# Mutating a minibinder against a FeoA-like protein

The target is a bacterial ferrous iron transporter FeoA-like domain-containing protein.

Target sequence: MVLSKIDKGKEVTLRNIMGGRGIRSRLYSMGLIPGVKFTVLNENSSGPVMISLKDSRLAIGRGMAQKIVVD

Starting binder: DSEKERERLKEKLKEVIRELSKKYGISEKDAQYLFSLFESMLDGKDPGLVGLFENPKEAYTDFIAYVKEWAANQ

A model of the two together, with the target as the first chain:
Amino acid sequence: MVLSKIDKGKEVTLRNIMGGRGIRSRLYSMGLIPGVKFTVLNENSSGPVMISLKDSRLAIGRGMAQKIVVD
Amino acid sequence: DSEKERERLKEKLKEVIRELSKKYGISEKDAQYLFSLFESMLDGKDPGLVGLFENPKEAYTDFIAYVKEWAANQ
């Protein structure tokens, strides 16, 4: 399932990032690597997906969130 | 070049927030907050909040949608 479809409050595990080396590298540098767990913070149908990863909050664009596979 | 594009988008956002403030009655305080949030997401200046977007234009588009939804729920 892609990150853009995850409900608020769910804890998910990163499975894969669809896309080129540039996008993957940017996400990896922030700690979004396969096997990491994080929580979706917002419920909305539009705008960025807000997540909590360890001690950081990330605002992930909807386009990029559609390329992040979680379970 | 990317700094110039980011400044252009920030100015566009100021105009949009001003227009939405007239339409939905957004306070100046809330408008300033929304603008500072966009700056944090673009520039990564808030260590507790970082924006990950494919490019500044997509960040602007996503944030405009966020502001419109937020304003409609006030």

None of these binders was made or tested; all structures and outcomes are computed predictions.

## Mutant 1: G51M + Y66Q

Would you expect G51M + Y66Q to destabilise the binder–target complex?

Result: Yes, the complex is predicted to be less stable. The binder's strand gains a methionine and helix 3 loses an aromatic ring. Neither this mutant nor the starting binder docks reliably, so contacts cannot explain the decline. The starting binder remains the working design.

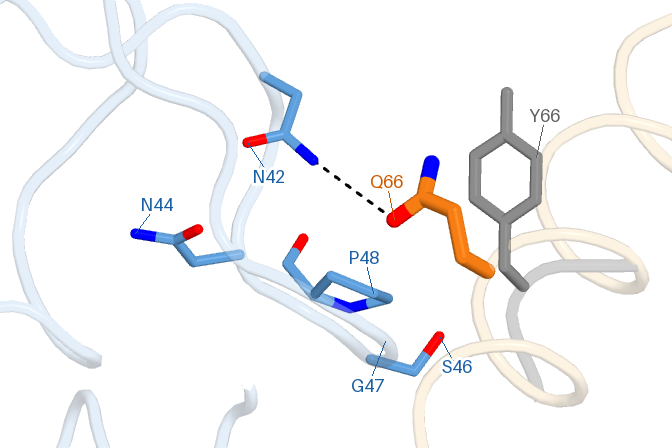
Y66Q near target N42, N44, S46, G47 and P48, with the old side chain gray, the new one orange and target residues blue. The close-ups each come from a single predicted structure, whose polar contacts are dashed; the text goes by what most predictions agree on, which may be fewer bonds.

## Mutant 2: F53E + A65E

Is the predicted effect of F53E + A65E on affinity enhancing, neutral or detrimental?

Result: Detrimental, so neither mutation is kept. Negative charges replace nonpolar side chains in a binder loop and helix 3. Losing hydrophobic surface may matter, but there is no dependable pose to check this against.

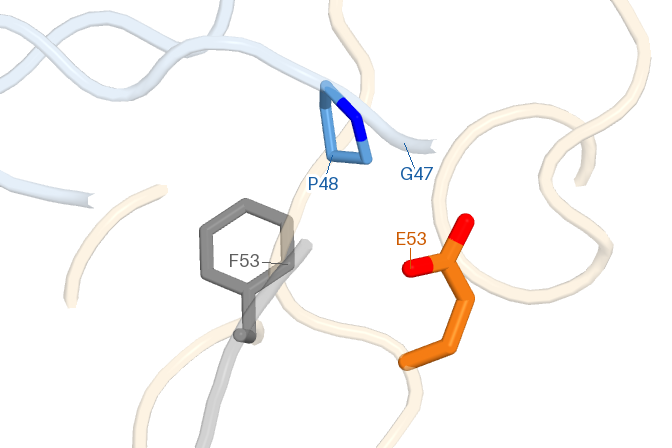
F53E near target G47 and P48, with the old binder laid onto the new pose.

## Mutant 3: L52D + E54K

Is predicted binding impaired by L52D + E54K?

Result: Yes, impaired, and the pair is dropped. Aspartate generally suits a strand less well than leucine, and E54K reverses a charge in the following loop. With the binder's placement still uncertain, neither can be tied to a contact.

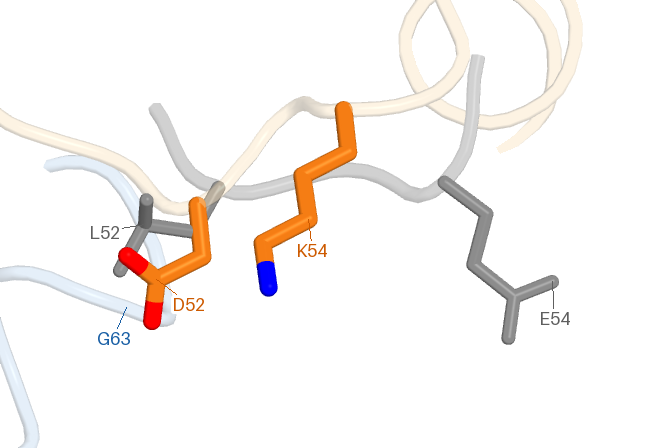
L52D + E54K near target G63, with the old binder overlaid on the new pose.

## Mutant 4: E54W + E69L

Which way does the predicted affinity move with E54W + E69L?

Result: Downward, so the working design stands. Glutamates in a binder loop and helix 3 become hydrophobic, yet no well-defined binding mode emerges, leaving the cause unclear.

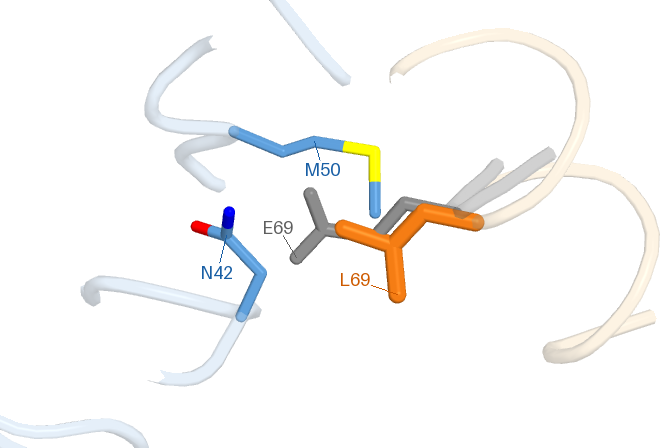
E69L near target N42 and M50, with the old binder overlaid on the new pose.

## Mutant 5: G48L

Before G48L goes on an order sheet, is it expected to hurt binding?

Result: No, it is essentially neutral. A flexible glycine in a binder loop gains a hydrophobic side chain, but the docking stays unresolved. The mutation is not adopted.

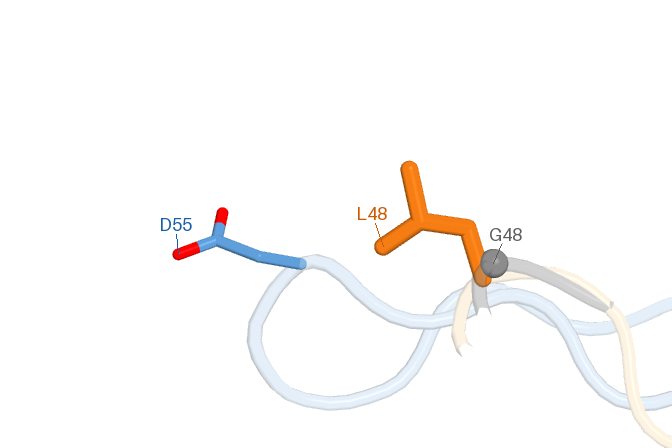
G48L beside target D55.

## Mutant 6: G48L + L49M + L52V + D62E

For predicted binding, is G48L + L49M + L52V + D62E an upgrade or a downgrade?

Result: A large upgrade, and this becomes the working design. The binder now has a well-defined pose. Its strand residue V52 forms backbone hydrogen bonds with target A59 and G61 and nestles against target M30, I60 and M64. Valine's branched side chain favors extended backbones, which plausibly suits pairing along the target's strand.

In the preceding binder loop, M49 lies across target M50, R57, L58 and A59, while L48 only grazes target R57. In helix 3, E62, one carbon longer than aspartate, meets target G47, G61 and R62 and hydrogen bonds to the R62 backbone. No single mutation can take the credit, though G48L alone was not enough.

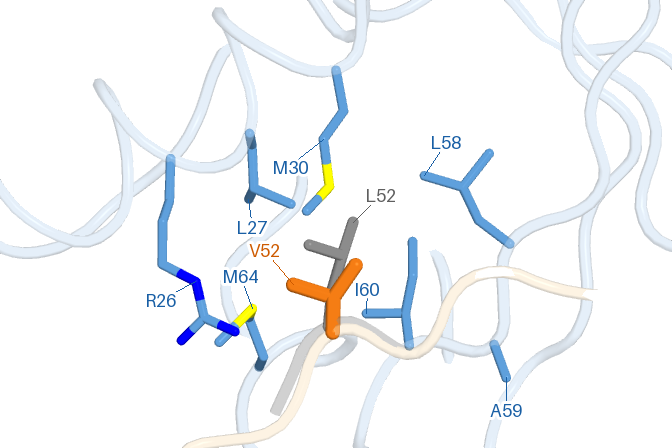
L52V among target R26, L27, M30, L58, A59, I60 and M64.

## Mutant 7: I17L + F63M

Would you expect I17L + F63M to destabilise the complex?

Result: Yes, severe destabilisation is predicted, and both are discarded. Binder I17, in helix 1, had no lasting target contact, and F63, in helix 3, only brushed target P48, yet the defined pose disappears. Such sparse contacts do not explain the loss; the binder's own packing may be disturbed.

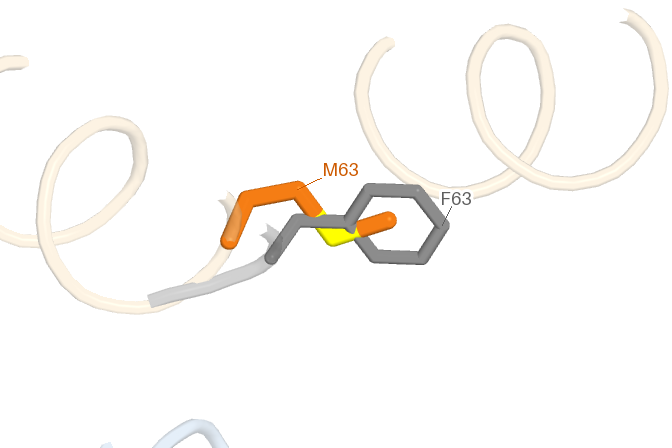
F63M, with no target residue close enough to draw.

## Mutant 8: M41I + V50D

How would you classify M41I + V50D for predicted affinity: enhancing, neutral or detrimental?

Result: Detrimental, so the pair is not kept. Binder position 41, in helix 2, touches target A59 either way. In the binder's strand, D50 retains valine's backbone bonds to target R57 and A59 but brings a charge against nonpolar target M30, a possible cost. Contact with target I60 also passes from binder V52 to F53.

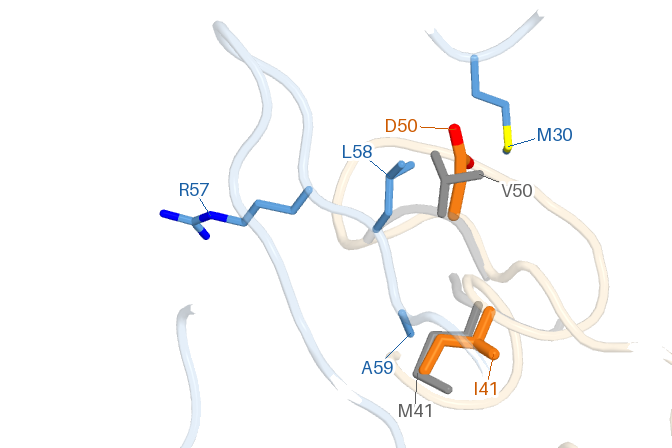
M41I + V50D with target M30, R57, L58 and A59.

## Mutant 9: E54D + I64V

Does E54D + I64V impair modelled binding?

Result: Not at all; it is enhanced, and both mutations join the working design. Binder loop residue E54 skimmed target I23, R26 and M64, and the shorter D54 skims only the latter two. Binder position 64, in helix 3, has no persistent target contact before or after. The contacts leave this gain unexplained.

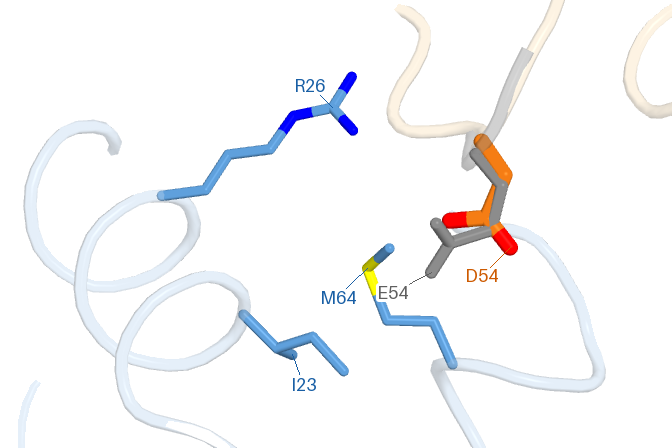
E54D near target I23, R26 and M64.

## Mutant 10: M41I

In which direction does M41I move the computed affinity?

Result: Upward, and I41 is carried forward. Like methionine, it rests against target A59, and binder F53 now also reaches target I60. The stiffer, branched side chain may help seat the neighbouring interface. This points to V50D as the likelier liability in mutant 8.

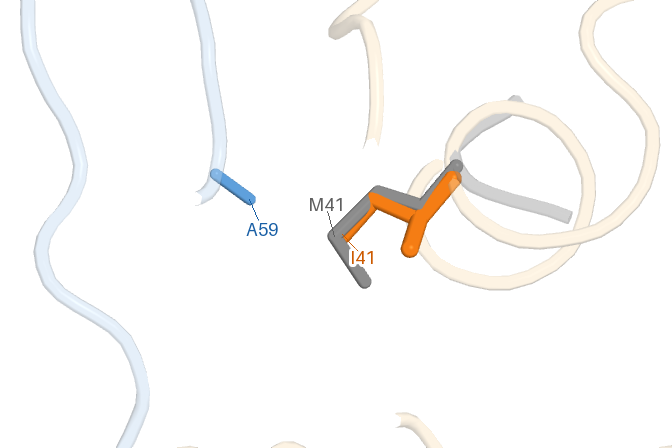
M41I beside target A59.

## Mutant 11: S21A + F63M

Before you order S21A + F63M, should you expect it to hurt binding?

Result: Yes, predicted binding suffers greatly, and the working design is unchanged. Binder position 21, in helix 1, makes no sustained target contact. Binder F63 by now leans on target M50, whereas M63 meets target P48 instead. New contacts from binder V50 to target L58 and binder E69 to target N44 do not compensate. Both mutants containing F63M fare badly, suggesting the ring matters, although neither isolates it.

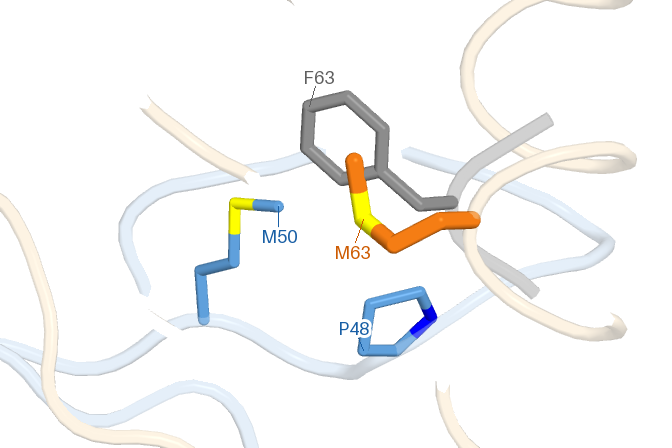
F63M with target P48 and M50.

## Mutant 12: V50D

Is V50D alone an upgrade or a downgrade for predicted binding?

Result: A large downgrade, so valine stays. Binder V50 paired its backbone with target R57 and A59; with aspartate, the binder can no longer be placed reliably. In this setting, a charged residue with little preference for strands may unsettle that pairing.

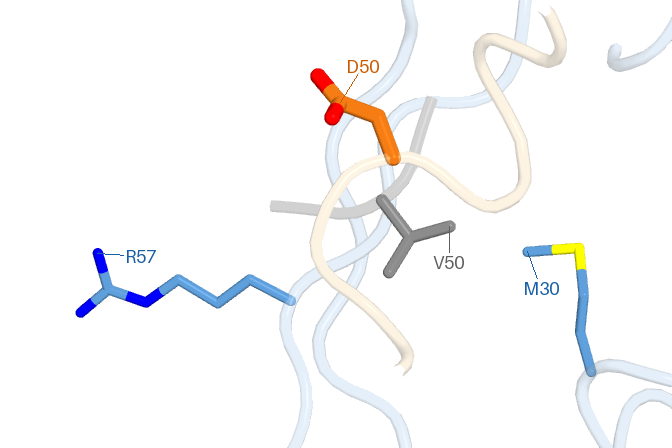
V50D near target M30 and R57.

## Mutant 13: F53Y + E62D

Would you expect a less stable complex with F53Y + E62D?

Result: Yes, the modelled complex is destabilised, and neither mutation is retained. Binder F53 lay against target P48, A59, I60 and G61. Of these, Y53 keeps only G61, along with a backbone hydrogen bond to target R26. Binder D62 still bonds to the target R62 backbone but trades packing against G61 and R62 for P48. Gains elsewhere, including a salt bridge from binder D54 to target R26, apparently cannot offset the lost packing.

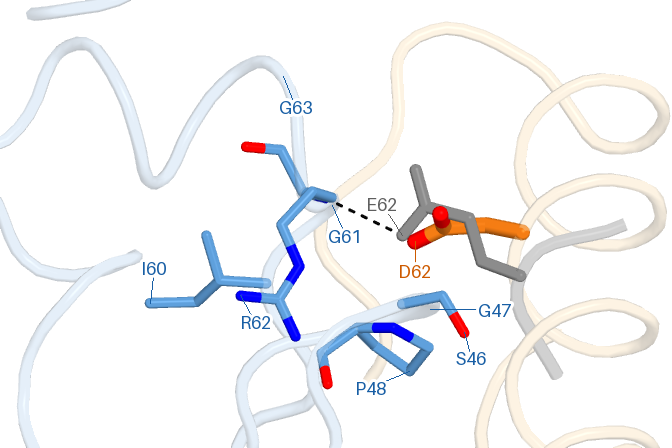
E62D with target S46, G47, P48, I60, G61, R62 and G63.

## Mutant 14: Y33H + F53Y

Is Y33H + F53Y enhancing, neutral or detrimental to computed affinity?

Result: Detrimental, and it is set aside. In binder helix 2, Y33H removes a glancing contact with target R57. Binder Y53 keeps the bond to target R26 but loses the ring's packing, and binder E69 loses its hydrogen bond to target S46. Both tyrosine mutants shed packing, so the added hydroxyl may fit poorly, though F53Y is not isolated in either.

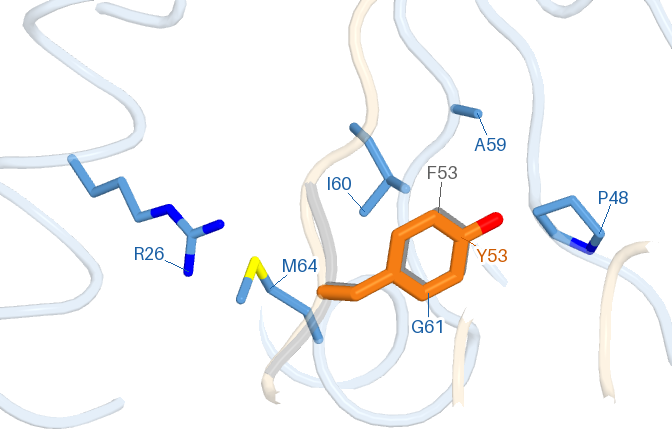
F53Y among target R26, P48, A59, I60, G61 and M64.

## Mutant 15: P47G + V50D

Is predicted binding impaired by P47G + V50D?

Result: No, it is roughly preserved, and the working design stays. Binder D50 touches target M30 and holds the backbone bonds to target R57 and A59. Binder loop position 47 has no regular target contact as either residue. A flexible glycine there may let the strand accommodate aspartate, so the cost of V50D appears to depend on its neighbours.

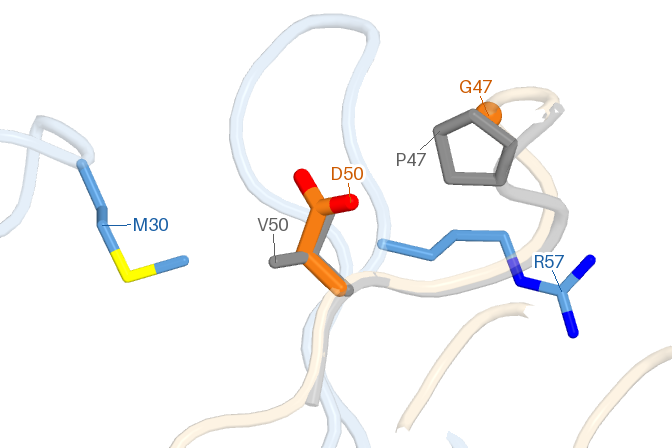
P47G + V50D with target M30 and R57.

## Mutant 16: R6K + V50P + E62D + E69N

Where does predicted affinity go with R6K + V50P + E62D + E69N?

Result: Sharply downward, and all four are dropped. Binder P50 contacts target M30 and L58 and keeps the backbone bond to A59, but loses the one to R57, consistent with proline's missing amide hydrogen. In helix 3, E69N gives up hydrogen bonds to target S45 and S46, and E62D exchanges target G61 for P48. Binder V52 and F53 both lose target I60, while position 6, in helix 1, stays off the interface. Several of these losses may contribute.

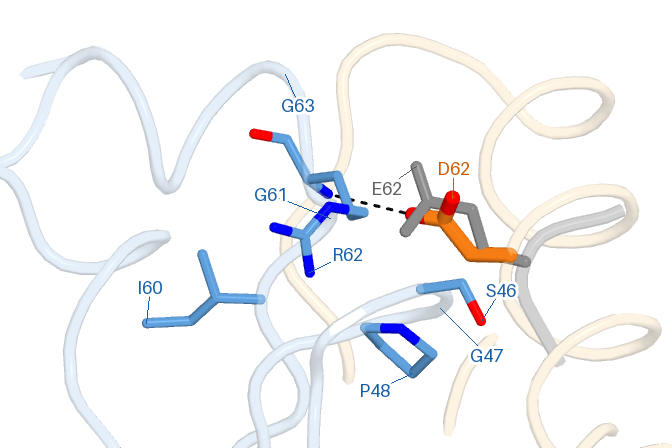
E62D beside target S46, G47, P48 and I60 through G63.

## Mutant 17: M49L + V52A + E62R + F63L

Before M49L + V52A + E62R + F63L is ordered, would you predict harm to binding?

Result: Yes, modelled binding suffers heavily, and the working design is retained. No trustworthy pose remains. V52A shrinks the side chain that met target R26, M30, I60 and M64, while M49L and F63L reshape contacts with target M50. E62R puts a positive charge where glutamate bonded to the backbone of target R62. Any of these could be responsible.

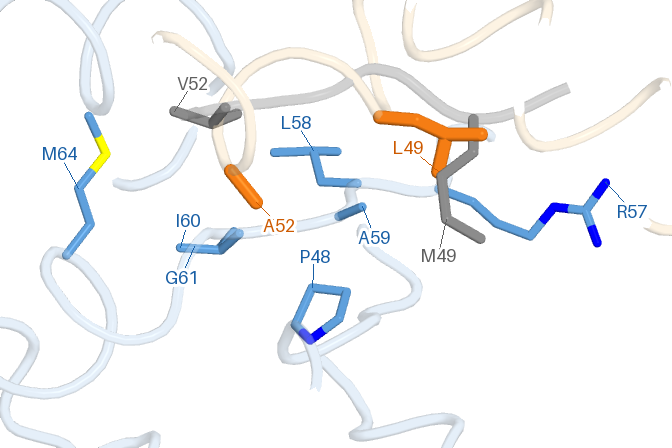
M49L and V52A near target P48, R57 through G61 and M64, with the mutant laid onto the earlier design's pose.

## What this target wants from a binder

The best design overall is mutant 10, which carries M41I + G48L + L49M + L52V + E54D + D62E + I64V and is predicted to bind far better than the starting binder.

Final sequence: DSEKERERLKEKLKEVIRELSKKYGISEKDAQYLFSLFESILDGKDPLMVGVFDNPKEAYTEFVAYVKEWAANQ

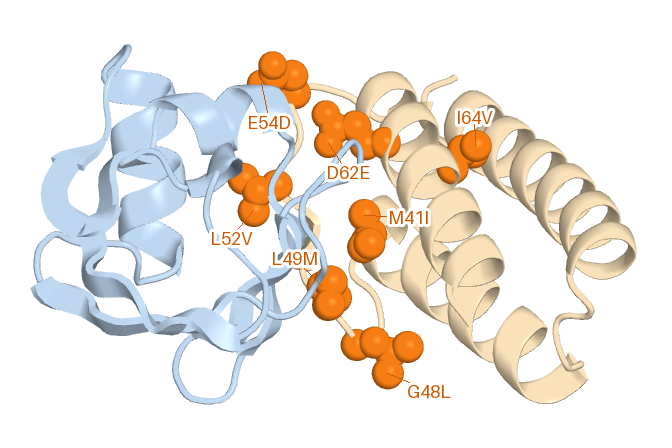
The whole final complex, with the target pale blue, the binder pale orange and side chains that differ from the start as orange spheres.

The predictions favor a short binder strand paired with the target's R57–G61 stretch through the backbones of V50 and V52. Valine suits both positions, with V52 also fitting against target M30, I60 and M64.

Around that strand, they favor hydrophobic side chains: isoleucine at 41 against target A59, methionine at 49 across target M50 and R57–A59, and phenylalanine at 53 over target P48 and A59–G61. Binder helix 3 sets the aromatic rings of F63 and Y66 against target M50. Its glutamates supply polar anchors, E62 to the target R62 backbone and E69 to target S45 and S46.

The predictions disfavor aspartate at binder position 50, except alongside P47G. With less certainty, because these mutations came in combinations, they also argue against proline at 50, alanine at 52, tyrosine at 53, aspartate or arginine at 62, asparagine at 69 and removal of the ring at 63.